Side-chain swaps in a minibinder against DsrE

The target was the sulfur reduction protein DsrE from Desulfobacterales.

Target sequence: MKKVAFLVQTKDELWEGMRSSLGLVIENNYVTMVVLDQEVEMTDEYKENLEWFVDMEGEFYSNVPANVEKHGFQPITIGELGEKLKEMDTIVPF

Starting minibinder, 89 residues: SIQAEIIMYRRELESAMKKLLKHLKANGSPEAAKLQALMDSVDFENATYEDAKKIKKETMKFDIDDEADEIIRSINRTILQLRKALKNQ

Every structure and binding effect described here was computed, and none was measured.

1. The first mutant, M60F/R73E, was predicted to impair binding severely, so the starting design remained the baseline. Binder M60, on helix 3, had rested against target Y30 and E57, while R73, on helix 4, had made a salt bridge with target E27 and a hydrogen bond to its backbone. The mutant could not be placed reliably on the target. A glutamate facing E27 would probably be repelled, though the rigid phenylalanine ring may also have fitted poorly.

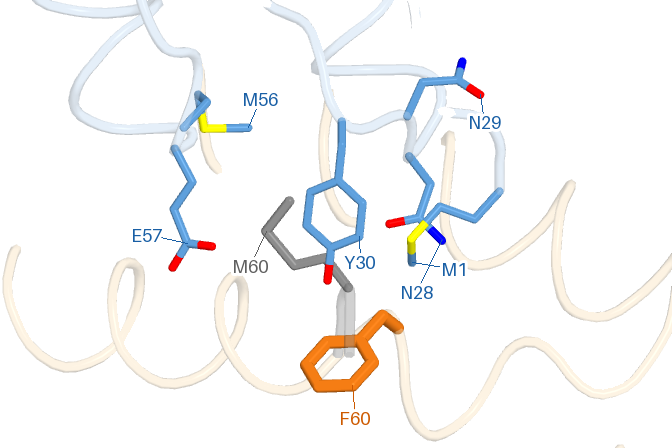
M60F is shown with the old side chain in gray, the new one in orange and target residues, including Y30 and E57, in blue. The close-ups each come from a single predicted structure, whose polar contacts are dashed; only those that persist from model to model count as bonds in the text.

2. K53Q/L80I was computed to be strongly unfavorable and was dropped. In the baseline, binder K53 lay against target D55, and binder L80 against target W52. Glutamine removed a positive charge beside an acid, and isoleucine moved a branch closer to the helix backbone. Either could have hurt, but no trustworthy complex emerged to show how.

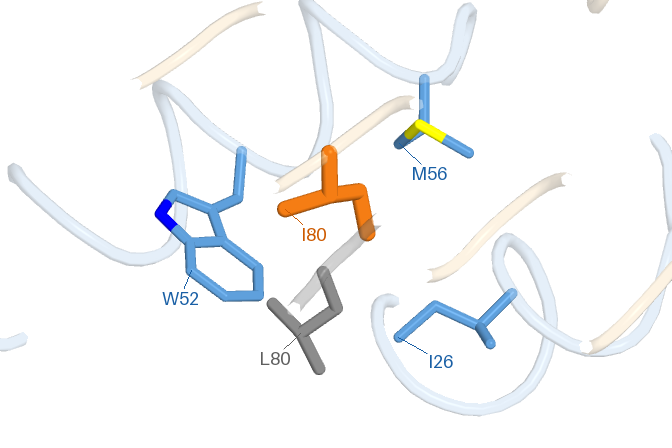
L80I is shown with target I26, W52 and M56.

3. Pairing K61M with L80N was predicted to impair binding greatly, leaving the baseline unchanged. Binder K61 had only grazed target Y30, whereas L80 had offered a nonpolar surface to the ring of target W52. The mutant's binding mode was uncertain, but a small, polar asparagine seemed a poor substitute in that greasy spot.

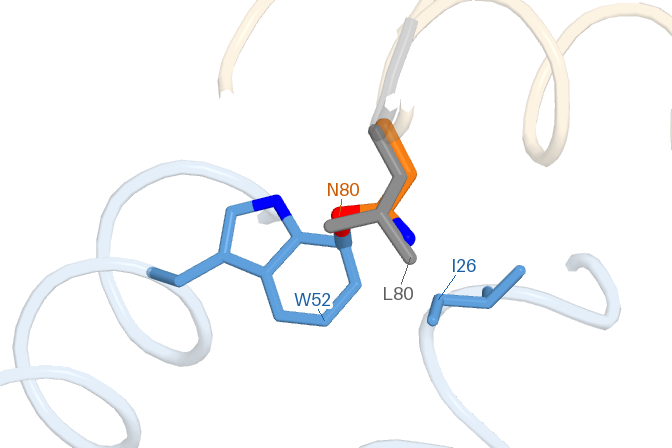
L80N appears beside target I26 and W52.

4. Y49L/K61M was computed to be highly unfavorable and was set aside, with no dependable placement on the target. Binder Y49 had leaned on target D55 and M56 and formed a hydrogen bond with D55, which a leucine side chain cannot do. That loss was a plausible cause, although K61M, shared with the previous mutant, could not be cleared of blame.

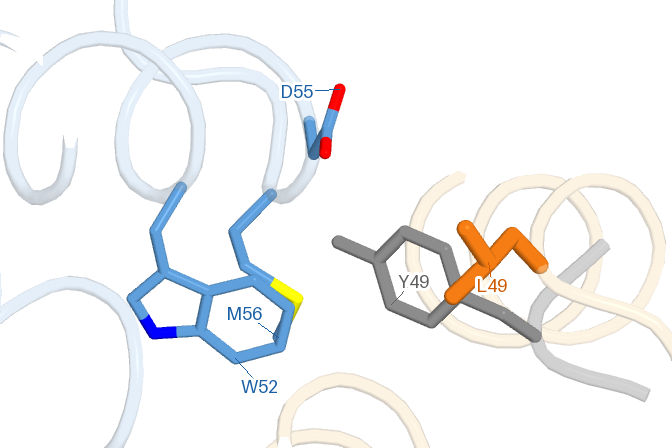
Y49L is drawn with target W52, D55 and M56.

5. The swaps A16L/K25E were predicted to improve binding, and this mutant became the baseline. Both sat on binder helix 1 and had no lasting contact with the target before or after. Elsewhere, binder R83 gained a salt bridge to target D55, and binder Y49 lost its contact with target M56. An indirect effect through the binder's fold was possible, but the contacts did not explain the gain.

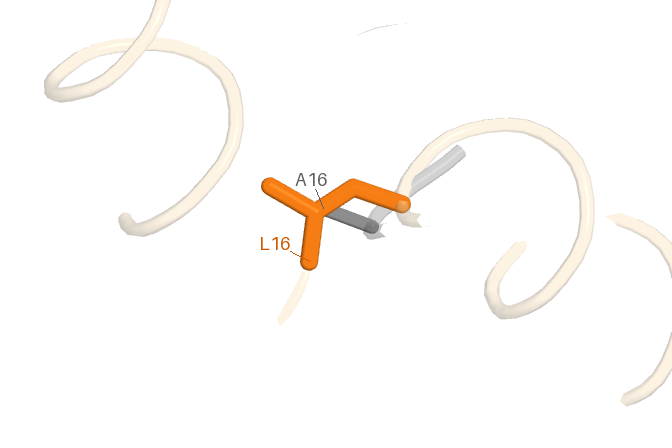
A16L is shown with no target residue near enough to draw.

6. I72L/R73K/K87H, all on helix 4, was computed to be unfavorable and was not kept. Leucine at 72 still touched target N28, and lysine at 73 preserved the salt bridge to target E27 but lost the hydrogen bond to its backbone. Histidine at 87 gave up a faint contact with target W52. Binder R83 also shifted from W52 toward target D55, while binder K53 stopped resting on that aspartate. Charge alone may not have sufficed at 73, where arginine offers longer reach and more hydrogen bond donors.

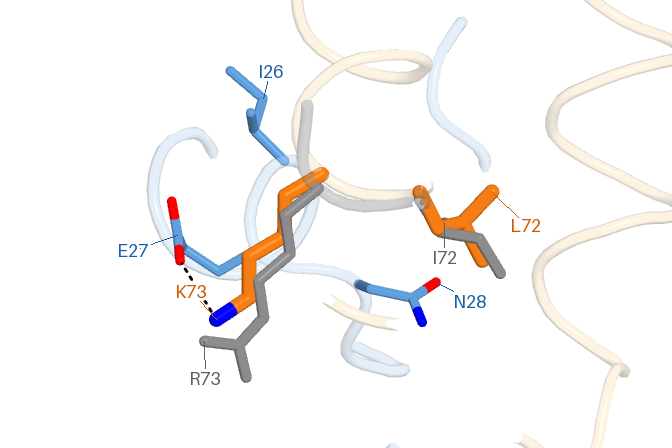
R73K and I72L are shown with target I26, E27 and N28.

7. Introducing glutamates with Y49E/D69E was predicted to impair binding sharply, and the baseline stood. Binder Y49 had been hydrogen bonded to target D55, and binder D69 to target N28. No reliable complex was obtained for the mutant. Glutamate at 49 would have set one acid against another, and the longer side chain at 69 may have misaligned the bond to N28.

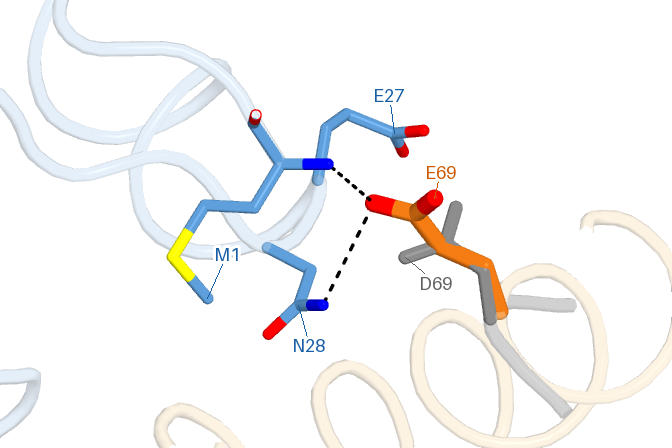
D69E appears with target M1, E27 and N28.

8. Y49K/R83L was computed to be strongly favorable, and both swaps entered the baseline. Lysine at 49 replaced the tyrosine's hydrogen bond and packing with a salt bridge to target D55. Leucine at 83 gave up the arginine's contact with target W52 and its salt bridge to D55, and only brushed target D55 and M56. Meanwhile binder K53 gained its own salt bridge to D55, and binder K87 settled against target E48. The lysines may have satisfied the aspartate while leucine better suited the nearby methionine, but neither swap was tested alone.

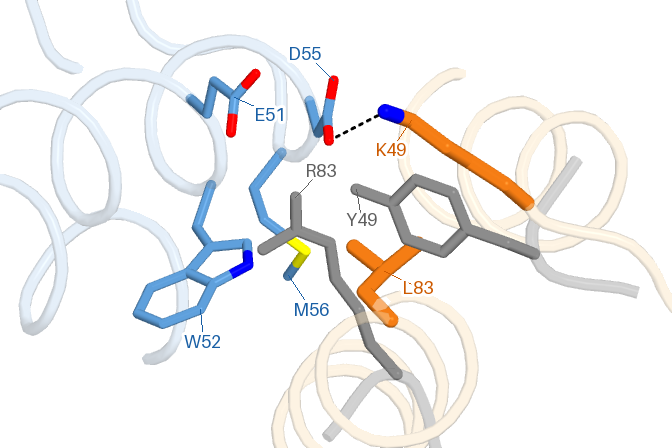
R83L and Y49K are drawn with target E51, W52, D55 and M56.

9. The mutant D69H/N76E was predicted to impair binding and was discarded. Histidine at 69 kept a hydrogen bond to target N28 and added packing there. Glutamate at 76 traded the asparagine's bond to the backbone of target I26 for backbone bonds at target E27 and N28. Binder K56 switched its backbone bond from target M56 to V25, and binder R73 lost its bond to the E27 backbone. The new contacts apparently did not make up for the disturbed network.

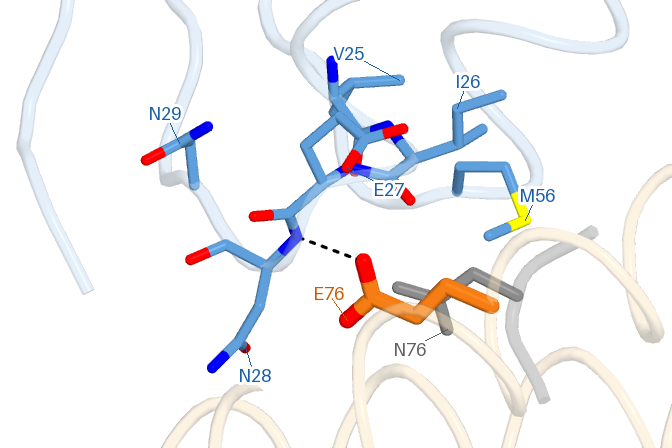
N76E is shown among target residues including I26, E27, N28 and M56.

10. N76Y/K87Y was computed to be markedly unfavorable, so neither tyrosine stayed. Binder Y76 lay against target I26, N28 and M56 but lacked the bond to the I26 backbone. Binder Y87 touched target E51, W52 and D55 and hydrogen bonded to D55, at the cost of the lysine's salt bridges to target E48 and E51. Binder K49 lost its salt bridge too, and binder R73 its backbone bond. Aromatic bulk seemed a poor exchange for these polar links.

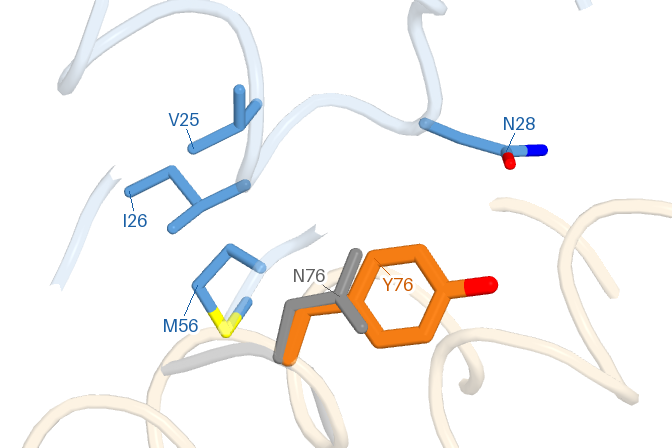
N76Y appears with target V25, I26, N28 and M56.

11. Together, K49Y/K61F/I64V were predicted to improve binding, and all three were carried forward. The restored Y49 again rested on target D55, with a hydrogen bond in place of the salt bridge. Where binder K61 had hardly reached target Y30, phenylalanine nestled against both Y30 and target M1. The loop swap I64V removed a marginal contact with target N28. Binder L80 picked up target M56, while binder K56, N76 and K87 each shed some packing. The new nonpolar contact at 61 was an appealing explanation, though its share could not be separated.

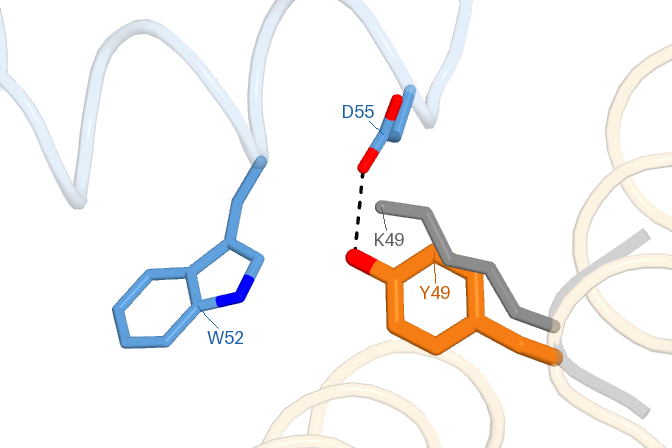
K49Y is shown beside target W52 and D55.

12. F61V/K87F was predicted to impair binding substantially and was rejected. The short valine at 61 lost target Y30 and scarcely reached target M1. Phenylalanine at 87 found target W52 but surrendered the salt bridge to target E51, and binder R73 lost its hydrogen bond to the target backbone. The result was consistent with a preference for a large ring at 61 and a positive charge at 87.

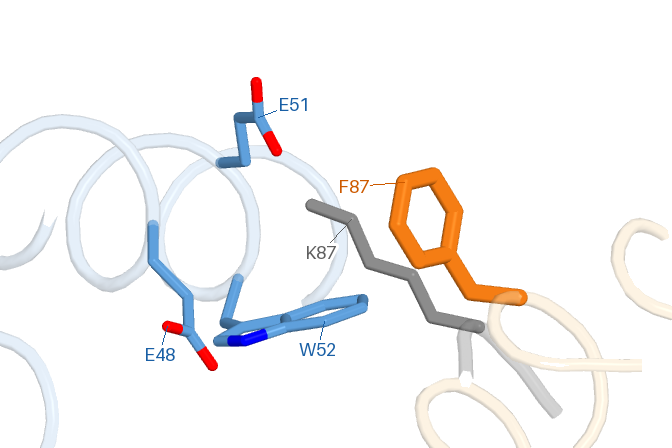
K87F is drawn with target E48, E51 and W52.

13. The double asparagine mutant F61N/K84N was computed to be very unfavorable, and the baseline held. Binder F61 had covered target M1 and Y30, and binder K84 had lain along target W52. The mutant's contacts could not be assigned with confidence. Asparagine probably offered too little nonpolar surface to replace either a phenyl ring or the long hydrocarbon stem of lysine.

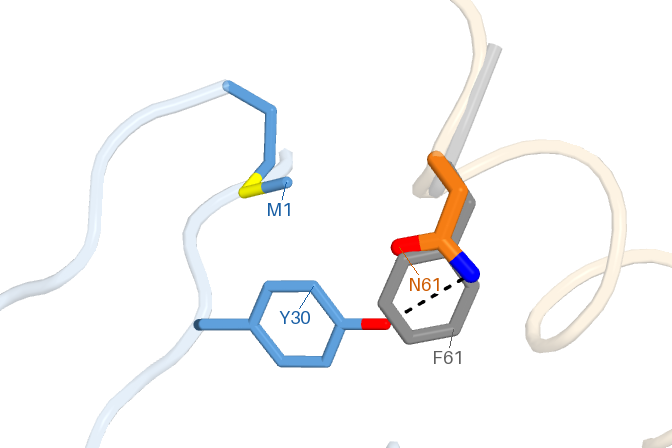
F61N appears next to target M1 and Y30.

14. K53I/I72M was predicted to impair binding heavily and went no further. In the baseline, binder K53 both touched target D55 and formed a salt bridge with it, while binder I72 sat against target N28. No convincing bound arrangement was found. Like the earlier glutamine, isoleucine at 53 could not supply a charge for D55, although the more flexible methionine at 72 may also have mattered.

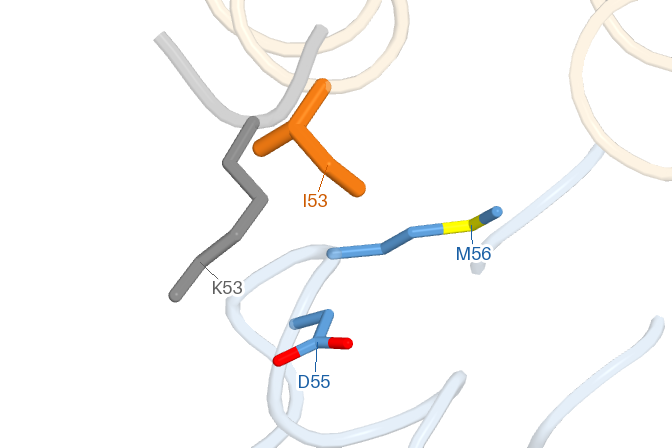
K53I is shown with target D55 and M56.

15. Combining I72Q with K87L was computed to be strongly unfavorable, and neither swap was retained. Glutamine put a polar group where isoleucine had met target N28, and leucine removed the charge that had paired with target E51. The mutant's position on the target was unresolved, but the outcome fitted those of the other mutants that had lost binder K87.

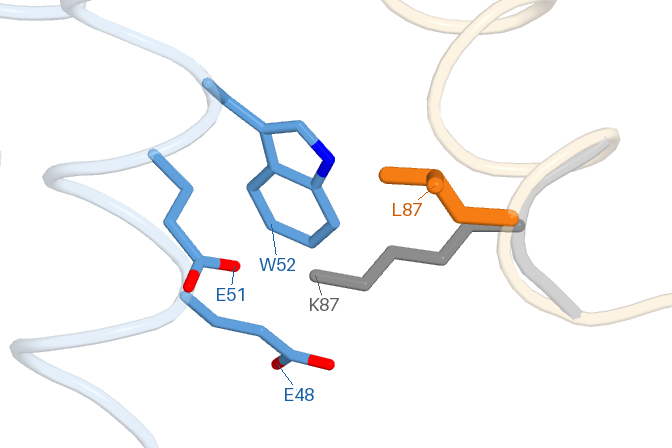
K87L is shown near target E48, E51 and W52, with the mutant laid onto the baseline's pose.

16. K57Y/K84E was predicted to impair binding severely, so the baseline was kept. Binder K57 had rested on target E57, and binder K84 on target W52. The mutant gave no credible complex. Removing these lysines and adding an acid made the binder's face more negative, which probably suited this acidic part of the target badly.

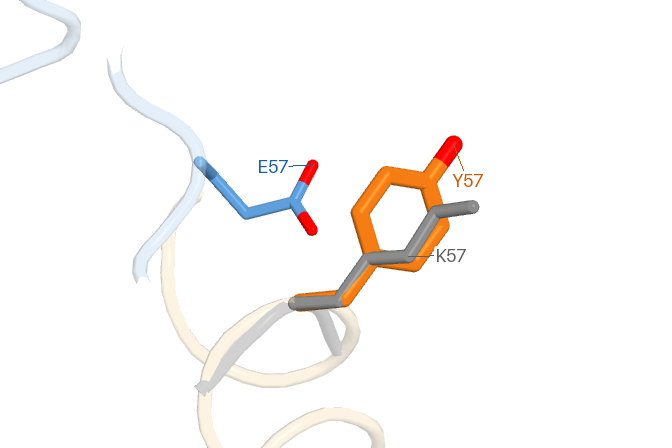
K57Y is shown near target E57, with the mutant overlaid on the baseline's pose.

The best design overall was mutant 11, which was predicted to bind far better than the start and had a confidently modelled interface. It carried A16L/K25E/K61F/I64V/R83L, with position 49 back at its original tyrosine.

Final sequence: SIQAEIIMYRRELESLMKKLLKHLEANGSPEAAKLQALMDSVDFENATYEDAKKIKKETMFFDVDDEADEIIRSINRTILQLLKALKNQ

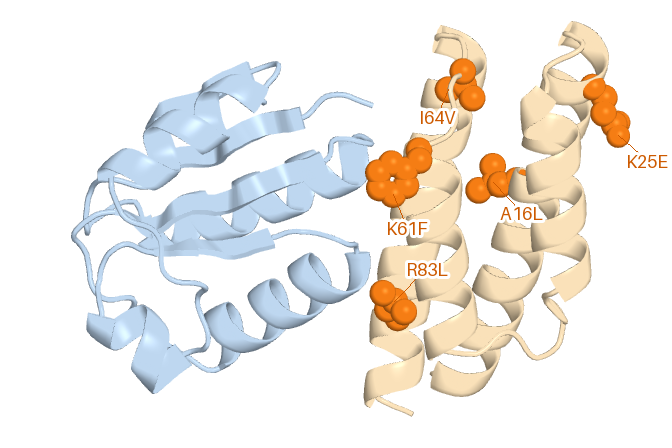
The whole final complex is shown with the target in pale blue, the binder in pale orange and the side chains that differ from the start as orange spheres.

The predictions favored a binder whose helices 3 and 4 met the target's acids with positive charges and hydrogen bond donors. That meant tyrosine or lysine at 49 and lysine at 53 for target D55, and lysine at 87 for target E51. They also favored bonds to the target backbone, from binder K56 to M56, binder R73 to E27 and binder N76 to I26. The R73 bond vanished in every unfavorable mutant whose contacts could be read.

For packing, the favored design placed binder M60 and an aromatic F61 at target Y30, and binder I79, L80 and L83 around target M56, with L80 and K84 against target W52. Binder D69 and I72 met target N28, and binder K57 met target E57. Because swaps always came in groups, each preference remained an inference. The predictions argued against acids at binder positions 49, 73 and 84, against small side chains at 61, against replacing N76 or L80, and against trading the charge at 53 or 87 for a nonpolar or aromatic side chain.